# Designing an antibody Fv against a Methylobacterium DUF6894 domain-containing protein

Target (residues written without a prefix): MPQRYFFRLVHAETVIEDPTGVVADDLDQALVEALAAIAELRTEGELPGDAGDWQLEIKDEAGILLSTLHLD

Starting Fv (heavy chain H: and light chain L:, each numbered sequentially): VH: DVQLQESGPSLVKPSQTLSLTCSVTGDPSKIKSISWIRKFPGNRLEYMGYVFKQGMIFYNPSLKSRISITRDTSKNQYYLDLNSVTTEDTATYYCANPLRGYWGQGTLVTVSA VL: DIVLTQSPATLSVTPGNSVSLSCRASQSISSYLHWYQQKSHESPRLLIKYASTLESGIPSRFSGSGSGTDFTLSINSVETEDFGMYFCQQNYELPMTFGGGTKLEIK

The two are predicted to dock like this:
Amino acid sequence: MPQRYFFRLVHAETVIEDPTGVVADDLDQALVEALAAIAELRTEGELPGDAGDWQLEIKDEAGILLSTLHLD
Amino acid sequence: DVQLQESGPSLVKPSQTLSLTCSVTGDPSKIKSISWIRKFPGNRLEYMGYVFKQGMIFYNPSLKSRISITRDTSKNQYYLDLNSVTTEDTATYYCANPLRGYWGQGTLVTVSA
Amino acid sequence: DIVLTQSPATLSVTPGNSVSLSCRASQSISSYLHWYQQKSHESPRLLIKYASTLESGIPSRFSGSGSGTDFTLSINSVETEDFGMYFCQQNYELPMTFGGGTKLEIK
């Protein structure tokens, strides 16, 4: 069943987030969408050079944390 | 190619909301994000924040309680709202994709009673 | 926030001579430093990405060097169209920040 997933990139006090989210069939597809967006941030120079210390958080519509991935 | 153009009022009163539009023309598919950058009198540049076409947003913490950046992908427009302005917000405002070399022409917004 | 300090604030040069502009970061930013030119009443123009990569369409008399904290923009044989403001910018850490600028003017 598709649902809406919300992304955050977090490092200390700094946050990049997607308050709109994306609709995906499952968490695996949501992760694919998030990683594609992160790759594009890097291409645009919008992801800082110290991004290796950042974590990707994925939450559902209820705000429940479903996954955390350490970026490198 | 891609063109960016800012539009909105040139004069805003203190305590009001400054609202600007960035219109993307030419080949909008080449724009993945829009940043808002302002230049104060005296040539100081400040990075205000950005919105990625997928919806990811960053706001400079110095502006976090006052700034909103949004988009309408069907119109290829991006919007800046800055609430509760003071005379210290007087600046030339640019929309840009800086590292792809795309900048609007800039619009001077004066905050004055 | 990372502070970028540009020097000198103003640089006077006779066309045909070469110049170097300095940008110093308050902490290491690796090579995440970019250079822009801004002439009066114009928008910034990207010259150099990632310390040393010349942007397409920028004359080869422009070059960049450095890493860590000390960065240099060099202009070999300055032409009259080169006069204006030059800014460095870092994207190593958010918020992204700009230097205070160097004004290049005719001597």
């Amino acid at each position: 069943m598709p649902q809406r997933y919300f992304f955050r990139l977090v490092h200390a006090e700094t946050v990049i987030e997607d308050p709109t989210g994306v609709v995906a069939d499952d968490l695996d597809q949501a992760l694919v969408e998030a990683l594609a967006a992160i790759a594009e941030l890097r291409t645009e120079g919008e992801l800082p050079g110290d991004a290796g210390d950042w974590q990707l958080e994925i939450k559902d519509e209820a705000g429940i944390l479903l996954s955390t991935l350490h970026l490198d | 190619d891609v063109q960016l153009q800012e539009s909105g009022p040139s004069l805003v009163k203190p305590s009001q909301t400054l609202s600007l539009t960035c219109s993307v023309t030419g080949d909008p598919s080449k724009i993945k994000s829009i940043s808002w950058i302002r230049k104060f009198p005296g040539n100081r540049l400040e990075y205000m924040g950005y919105v990625f076409k997928q919806g990811m947003i960053f706001y400079n913490p110095s502006l976090k309680s006052r700034i909103s950046i949004t988009r309408d992908t069907s119109k290829n427009q991006y919007y800046l709202d800055l609430n509760s302005v003071t005379t210290e917000d007087t600046a030339t405002y640019y929309c840009a994709n800086p590292l792809r070399g795309y900048w609007g022409q800039g619009t001077l917004v004066t905050v004055s009673a | 926030d990372i502070v970028l300090t540009q020097s000198p604030a103003t640089l006077s040069v006779t066309p045909g001579n070469s110049v170097s502009l300095s940008c110093r970061a308050s902490q290491s930013i690796s090579s995440y430093l970019h250079w822009y030119q801004q002439k009066s009443h114009e928008s910034p123009r990207l010259l150099i990405k990632y310390a040393s990569t010349l942007e397409s369409g920028i004359p080869s008399r422009f070059s960049g060097s450095g890493s860590g904290t000390d960065f240099t923009l060099s202009i070999n044989s300055v032409e009259t169209e080169d006069f204006g403001m030059y800014f460095c910018q870092q994207n190593y850490e958010l918020p992204m920040t700009f230097g205070g600028g160097t004004k290049l003017e005719i001597k």

All structures and binding changes here are computed predictions, not laboratory measurements.

## Design 1: H:Y50P

Q: In CDR-H2, H:Y50 rests against L41 and E46 and hydrogen-bonds to the E46 backbone. What happens with proline here?

A: The modelled interface deteriorates sharply. No reliable binding arrangement emerges, so there are no new contacts to read. Proline lacks tyrosine's reach and hydroxyl, and may also distort the local backbone. The starting Fv remains the template, the design on which the next mutation is made.

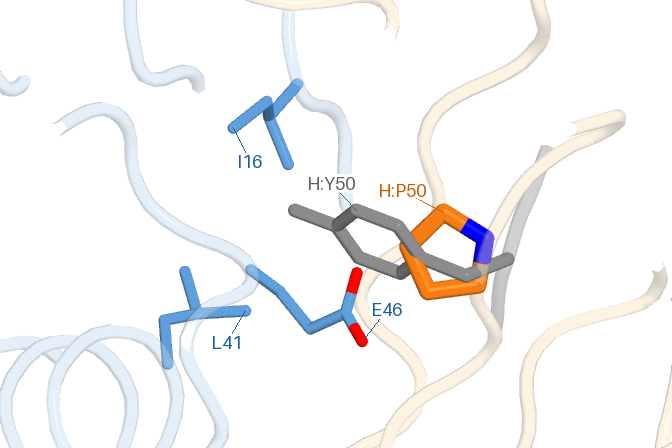
H:Y50P near I16, L41 and E46, with the old side chain gray, the new one orange and target residues blue. Throughout, dashed lines are the polar contacts of just the one model drawn; the discussion ignores those that don't recur across predictions.

## Design 2: H:K32H

Q: H:K32, in CDR-H1, lies along E40 and E44 of the target's helix. How does histidine compare?

A: The modelled interface deteriorates, and lysine stays. Histidine touches both glutamates and adds a hydrogen bond to E40, while H:M56 reaches F7. These contacts do not explain the loss, but mostly neutral histidine may suit an acidic surface less well than positive lysine.

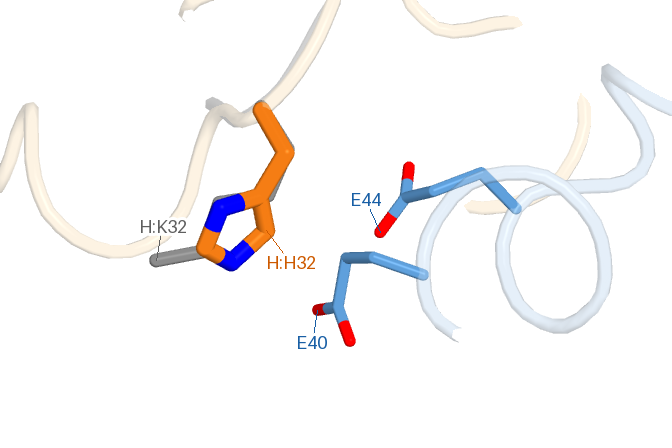
H:K32H beside E40 and E44.

## Design 3: H:S33R

Q: The small CDR-H1 residue H:S33 sits against E46 and hydrogen-bonds to it. What does arginine do in its place?

A: It makes the modelled interface deteriorate severely, and is discarded. The prediction cannot place the Fv on the target with confidence. Although the charge complements glutamate, arginine is probably too long for a space that serine fits.

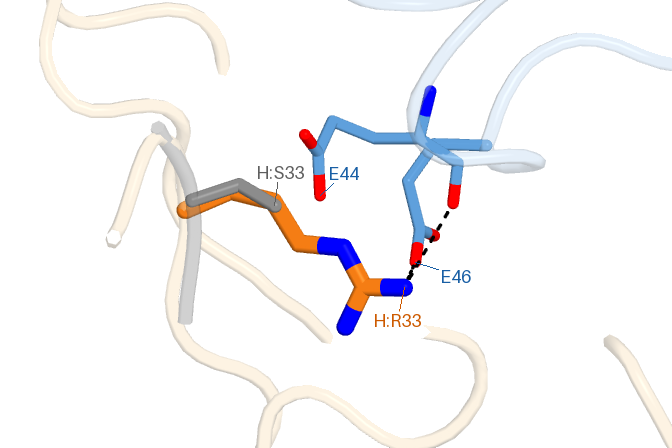
H:S33R with E44 and E46.

## Design 4: H:Y50A

Q: Suppose H:Y50, which touches L41 and bonds to the E46 backbone, becomes alanine. What follows?

A: The modelled interface deteriorates, so the template keeps tyrosine. Alanine makes no consistent target contact. H:F52 picks up I16 and E46 and H:K53 meets E40, but H:Y47 loses its hydrogen bond to E46 and the contacts of H:K32 and H:S33 thin out. Since alanine is easier on a backbone than proline, the tyrosine side chain itself appears to matter.

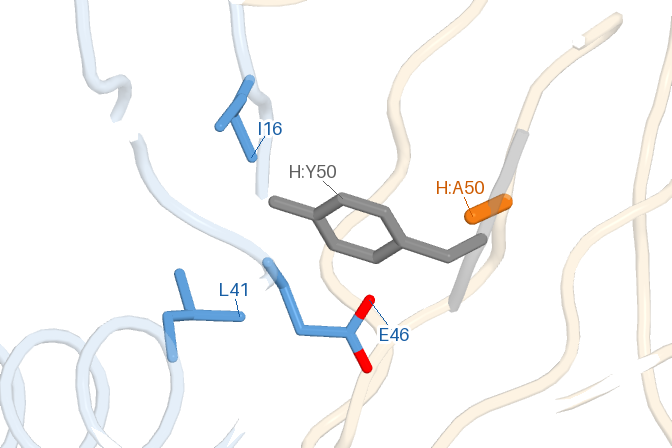
H:Y50A with I16, L41 and E46.

## Design 5: H:F52M

Q: H:F52, in CDR-H2, covers the helix residues A37, E40 and L41. What comes of exchanging its ring for methionine?

A: The modelled interface improves greatly, and this design becomes the template. H:M52 keeps E40 and L41, gives up A37 and extends to E44 and E46. Nearby, H:Q54 now hydrogen-bonds to the A37 backbone. A flexible nonpolar chain probably follows the end of the helix more closely than a rigid ring.

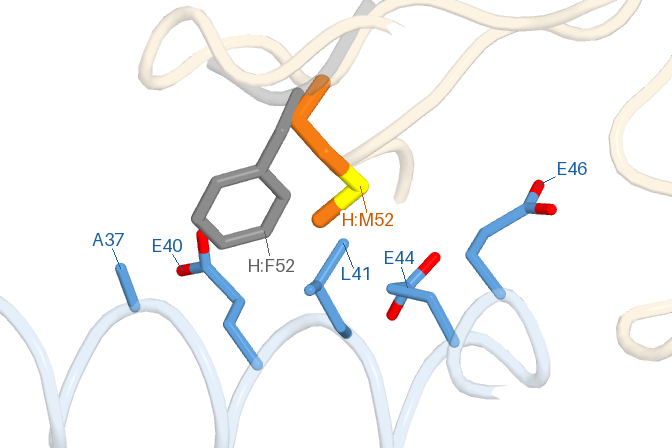
H:F52M among A37, E40, L41, E44 and E46.

## Design 6: H:M52W

Q: H:M52 now spans E40, L41, E44 and E46. How does tryptophan fare there?

A: A large deterioration of the modelled interface leaves methionine in place. Tryptophan retains the helix contacts but misses E46. The hydrogen bonds from H:Q54 to A37 and from L:N91 to G49 disappear, as does the H:K32 contact with E40. Both aromatics trail methionine, suggesting that rigid bulk fits this site poorly.

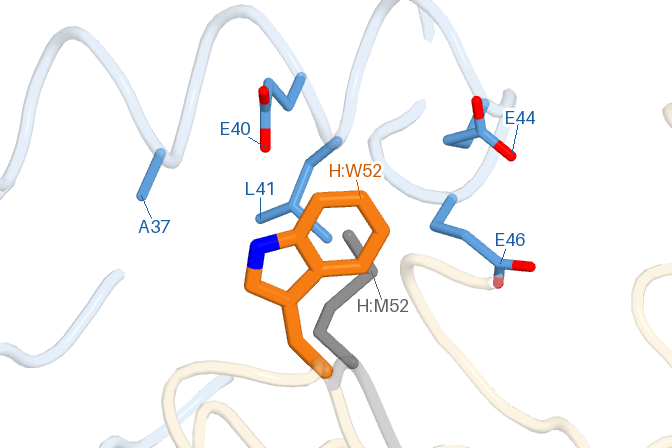
H:M52W alongside A37, E40, L41, E44 and E46.

## Design 7: H:M56F

Q: H:M56, also in CDR-H2, touches the strand residues L9, I16 and E17, and L41 on the helix. What changes with phenylalanine?

A: The modelled interface is about unchanged, and the template stands. The ring keeps those partners and adds F7, D18 and A37. However, H:M52 loses E46, and H:Q54 trades its bond to A37 for one to D18. This largely nonpolar patch seems to accept either hydrophobic residue, with gains and losses perhaps cancelling.

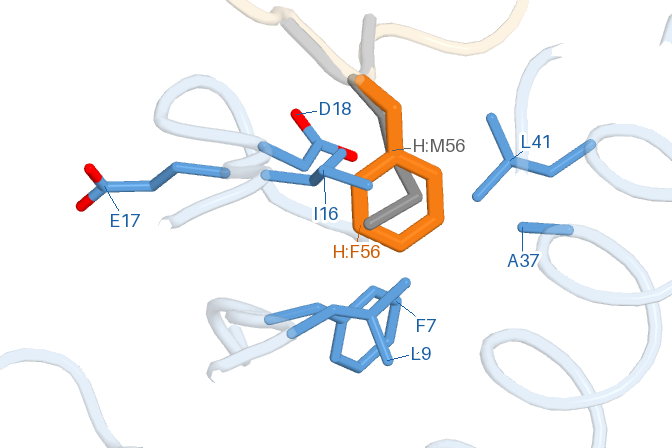
H:M56F with F7, L9, I16, E17, D18, A37 and L41.

## Design 8: H:M56K

Q: And if H:M56, lying against L9, I16, E17 and L41, becomes lysine?

A: Here the modelled interface deteriorates markedly, and the mutation is dropped. Lysine forms a salt bridge with D18 and touches F7 and L41, but leaves L9, I16 and E17. H:F58 also loses I16. The ion pair probably cannot repay the cost of putting a charge in a hydrophobic patch that methionine and phenylalanine both cover.

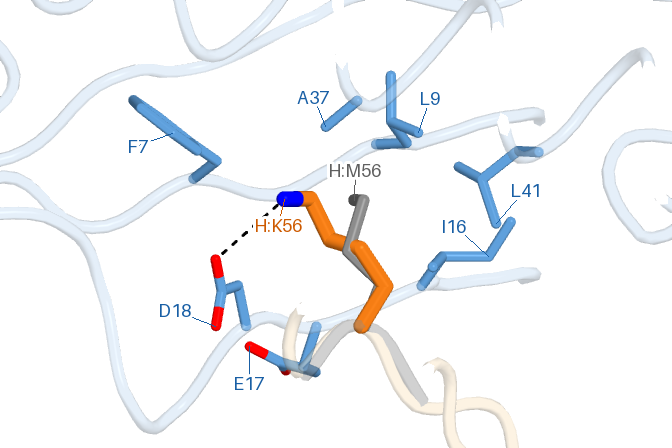
H:M56K with F7, L9, I16, E17, D18, A37 and L41.

## Design 9: L:E93Q

Q: In CDR-L3, L:E93 sits close to D50, another negative residue. What is the effect of glutamine?

A: The modelled interface improves, and L:Q93 joins the template. Glutamine only grazes P48 and D50. The benefit therefore most likely comes from removing charge repulsion while keeping a similar shape.

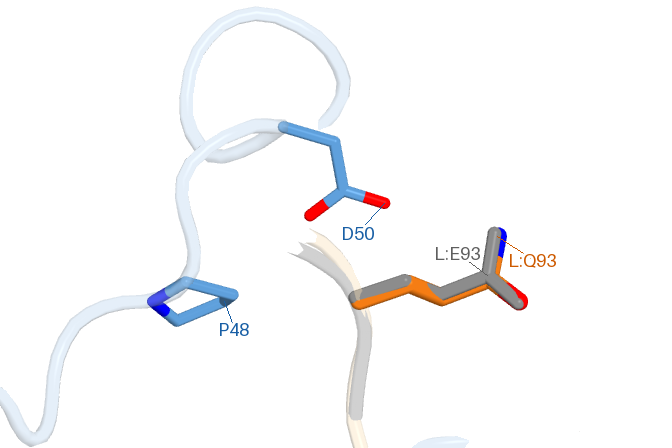
L:E93Q near P48 and D50.

## Design 10: H:R100N

Q: H:R100, in CDR-H3, leans on E44 and forms a salt bridge with it. Where does asparagine leave the design?

A: The modelled interface holds about steady, and the template retains arginine. Asparagine hardly reaches E44, so the salt bridge is gone at little apparent cost. That pair may be worth little because water competes for both charges, or because H:K32 and H:N97 also engage E44.

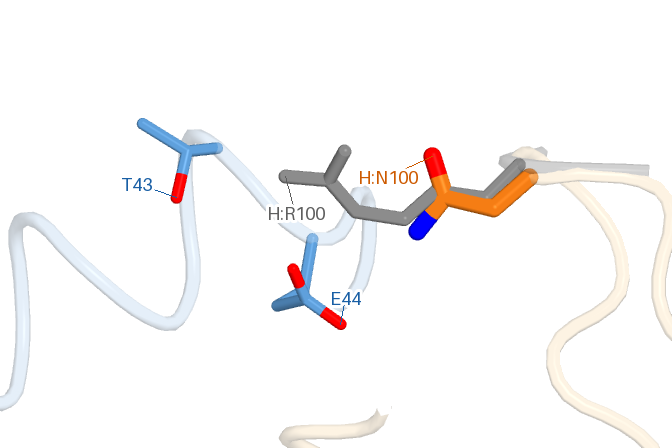
H:R100N near T43 and E44.

## Design 11: L:Q93P

Q: L:Q93 makes only glancing contact with P48 and D50. What does proline bring?

A: It brings a deterioration of the modelled interface, so glutamine stays. Proline just brushes P48. L:N91 loses its backbone hydrogen bond with G49, L:Y32 loses contact with G49, and a bond from H:S35 to E46 disappears. Proline is neutral like glutamine, but its constrained backbone probably changes how CDR-L3 lines up with the target loop.

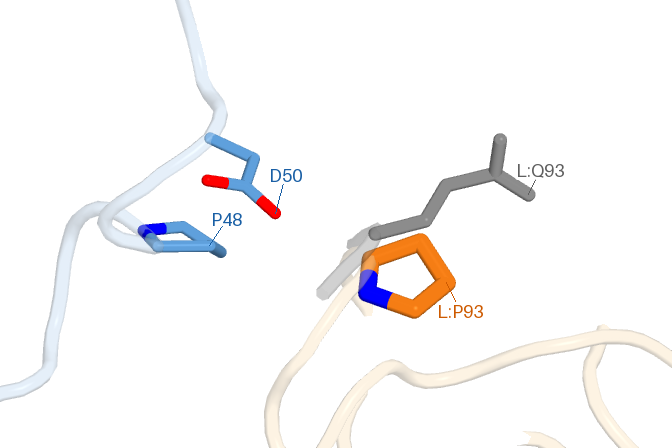
L:Q93P near P48 and D50.

## Design 12: L:L94Y

Q: L:L94, in CDR-L3, nestles among T14, I16, P48 and W54. How does the site respond to tyrosine?

A: The modelled interface deteriorates substantially, and leucine is kept. Tyrosine holds the same neighbours and hydrogen-bonds to the E46 backbone. Meanwhile H:Y50 loses its own bond to that backbone, H:S33 switches from bonding E46 to E44, and H:Q54 releases A37. The longer side chain seems to intrude on the heavy chain's hold around E46.

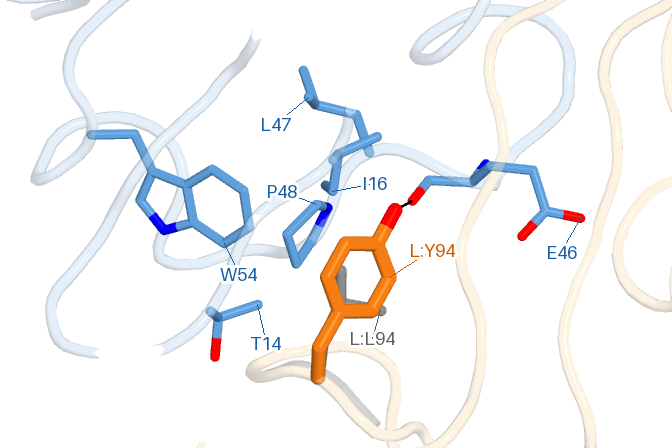
L:L94Y among T14, I16, E46, L47, P48 and W54.

## Design 13: H:Q54S

Q: H:Q54, in CDR-H2, touches A37 and hydrogen-bonds to its backbone. What happens with serine?

A: With serine the modelled interface deteriorates, and the template is unchanged. Only faint contacts with D18 and E40 remain at this position. Serine can form hydrogen bonds too, but is probably too short to reach A37.

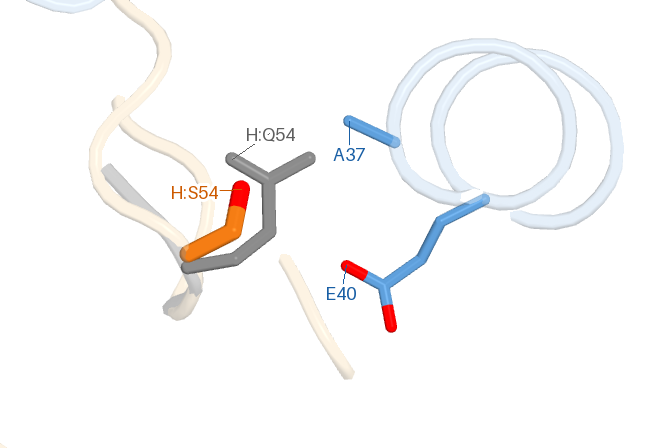
H:Q54S near A37 and E40.

## Design 14: H:G55L

Q: H:G55, in CDR-H2, passes lightly by E17, D18 and P19. What results from giving it a leucine side chain?

A: The result is a steep deterioration of the modelled interface, and glycine remains. Leucine reaches T20, while neighbouring H:Q54 loses its bond to A37. The loop may need a turn geometry that glycine adopts easily, or may have no room for a side chain.

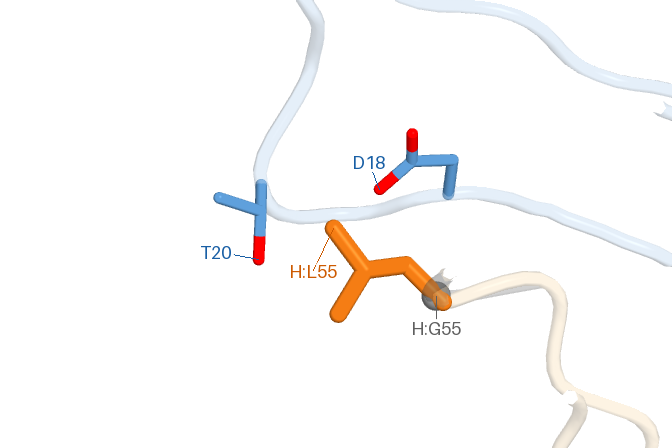
H:G55L near D18 and T20.

## Design 15: L:N91W

Q: L:N91, in CDR-L3, hydrogen-bonds to the G45 backbone and pairs its own backbone with that of G49. How does tryptophan perform?

A: The modelled interface deteriorates, so the mutation is not carried forward. Tryptophan keeps both bonds, adds one to the L47 backbone and lies against E46 and P48. Yet H:S35 and H:Y47 lose their hydrogen bonds to E46, and H:K32 loses E40. The large ring probably unsettles E46 from its polar partners.

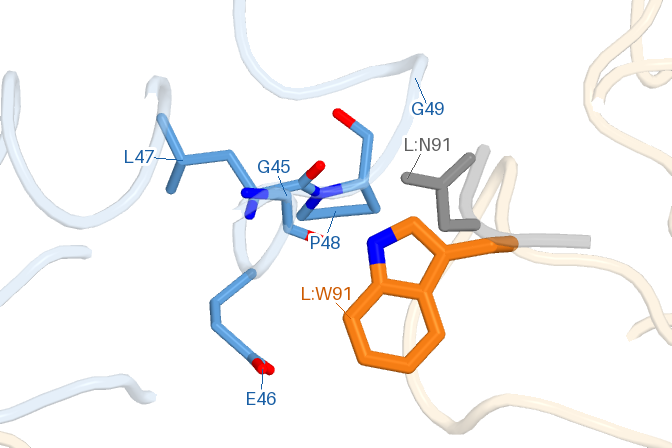
L:N91W along G45, E46, L47, P48 and G49.

## Design 16: L:M96F

Q: L:M96, near the end of CDR-L3, touches E46. What does phenylalanine do here?

A: It improves the modelled interface, and enters the template. The ring keeps E46 and adds P48, although H:F58 loses I16 and H:L99 loses G45. Aromatic rings often stack well against proline, and this one may fill space without disturbing the hydrogen bonds to E46.

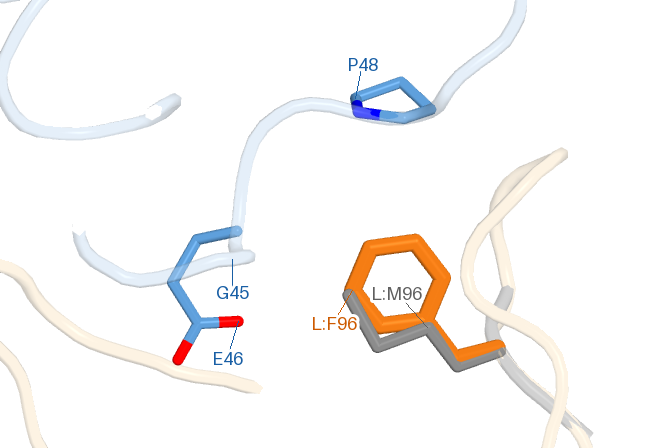
L:M96F with G45, E46 and P48.

## Design 17: H:S33R

Q: The template now carries H:F52M, L:E93Q and L:M96F, and H:S33 still touches and hydrogen-bonds to E46. How does arginine fare in this setting?

A: Once again the modelled interface deteriorates heavily, and serine stays. This time arginine forms a salt bridge with E46 and a hydrogen bond to the E44 backbone. However, H:N97 loses its bond to E44, H:M52 loses E46, and H:M56 shifts from E17 toward F7 and A37. Crowding is the likely explanation in both settings.

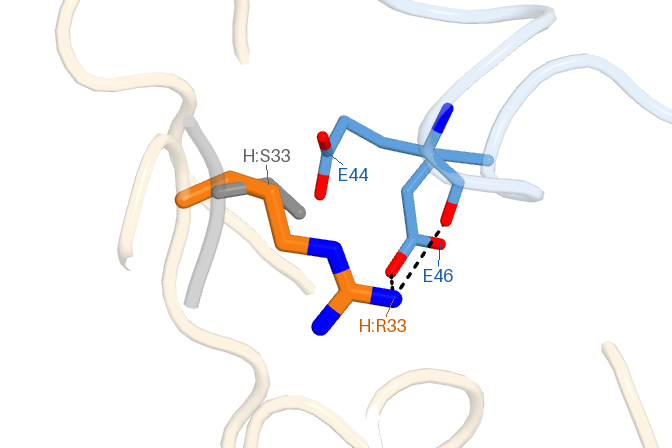
H:S33R beside E44 and E46.

## What this target wants from a binder

The best design combines H:F52M, L:E93Q and L:M96F. Its modelled interface is confidently predicted and greatly improved over the start.

Final Fv: VH: DVQLQESGPSLVKPSQTLSLTCSVTGDPSKIKSISWIRKFPGNRLEYMGYVMKQGMIFYNPSLKSRISITRDTSKNQYYLDLNSVTTEDTATYYCANPLRGYWGQGTLVTVSA VL: DIVLTQSPATLSVTPGNSVSLSCRASQSISSYLHWYQQKSHESPRLLIKYASTLESGIPSRFSGSGSGTDFTLSINSVETEDFGMYFCQQNYQLPFTFGGGTKLEIK

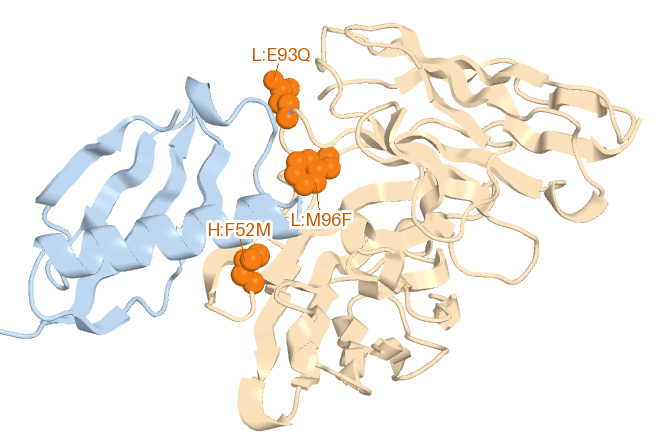
The whole final complex, with the target pale blue, the binder pale orange and the side chains that differ from the start as orange spheres.

The predictions favor a snug polar site for E46, built from H:S33, H:S35, H:Y47 and H:Y50. Position H:33 does best small, and H:50 with its tyrosine. Along the helix, they favor lysine at H:32, flexible methionine at H:52 and glutamine at H:54, long enough to reach A37. The H:R100 salt bridge appears dispensable.

The patch around L9, I16 and L41 suits methionine or phenylalanine at H:56, with glycine before it at H:55. Against the target loop from G45 to D50, the predictions favor asparagine at L:91, neutral glutamine at L:93, compact leucine at L:94 and phenylalanine at L:96. Backbone pairings of H:I57 with E17, and of L:Y92 with G49 and D50, also persist, though neither position was mutated.

The predictions disfavor a negative charge beside D50, a charge in the hydrophobic patch, proline at H:50 or L:93, and large side chains at H:33, L:91 or L:94. An added hydrogen bond or salt bridge tends not to help when it displaces the contacts already holding E44 and E46.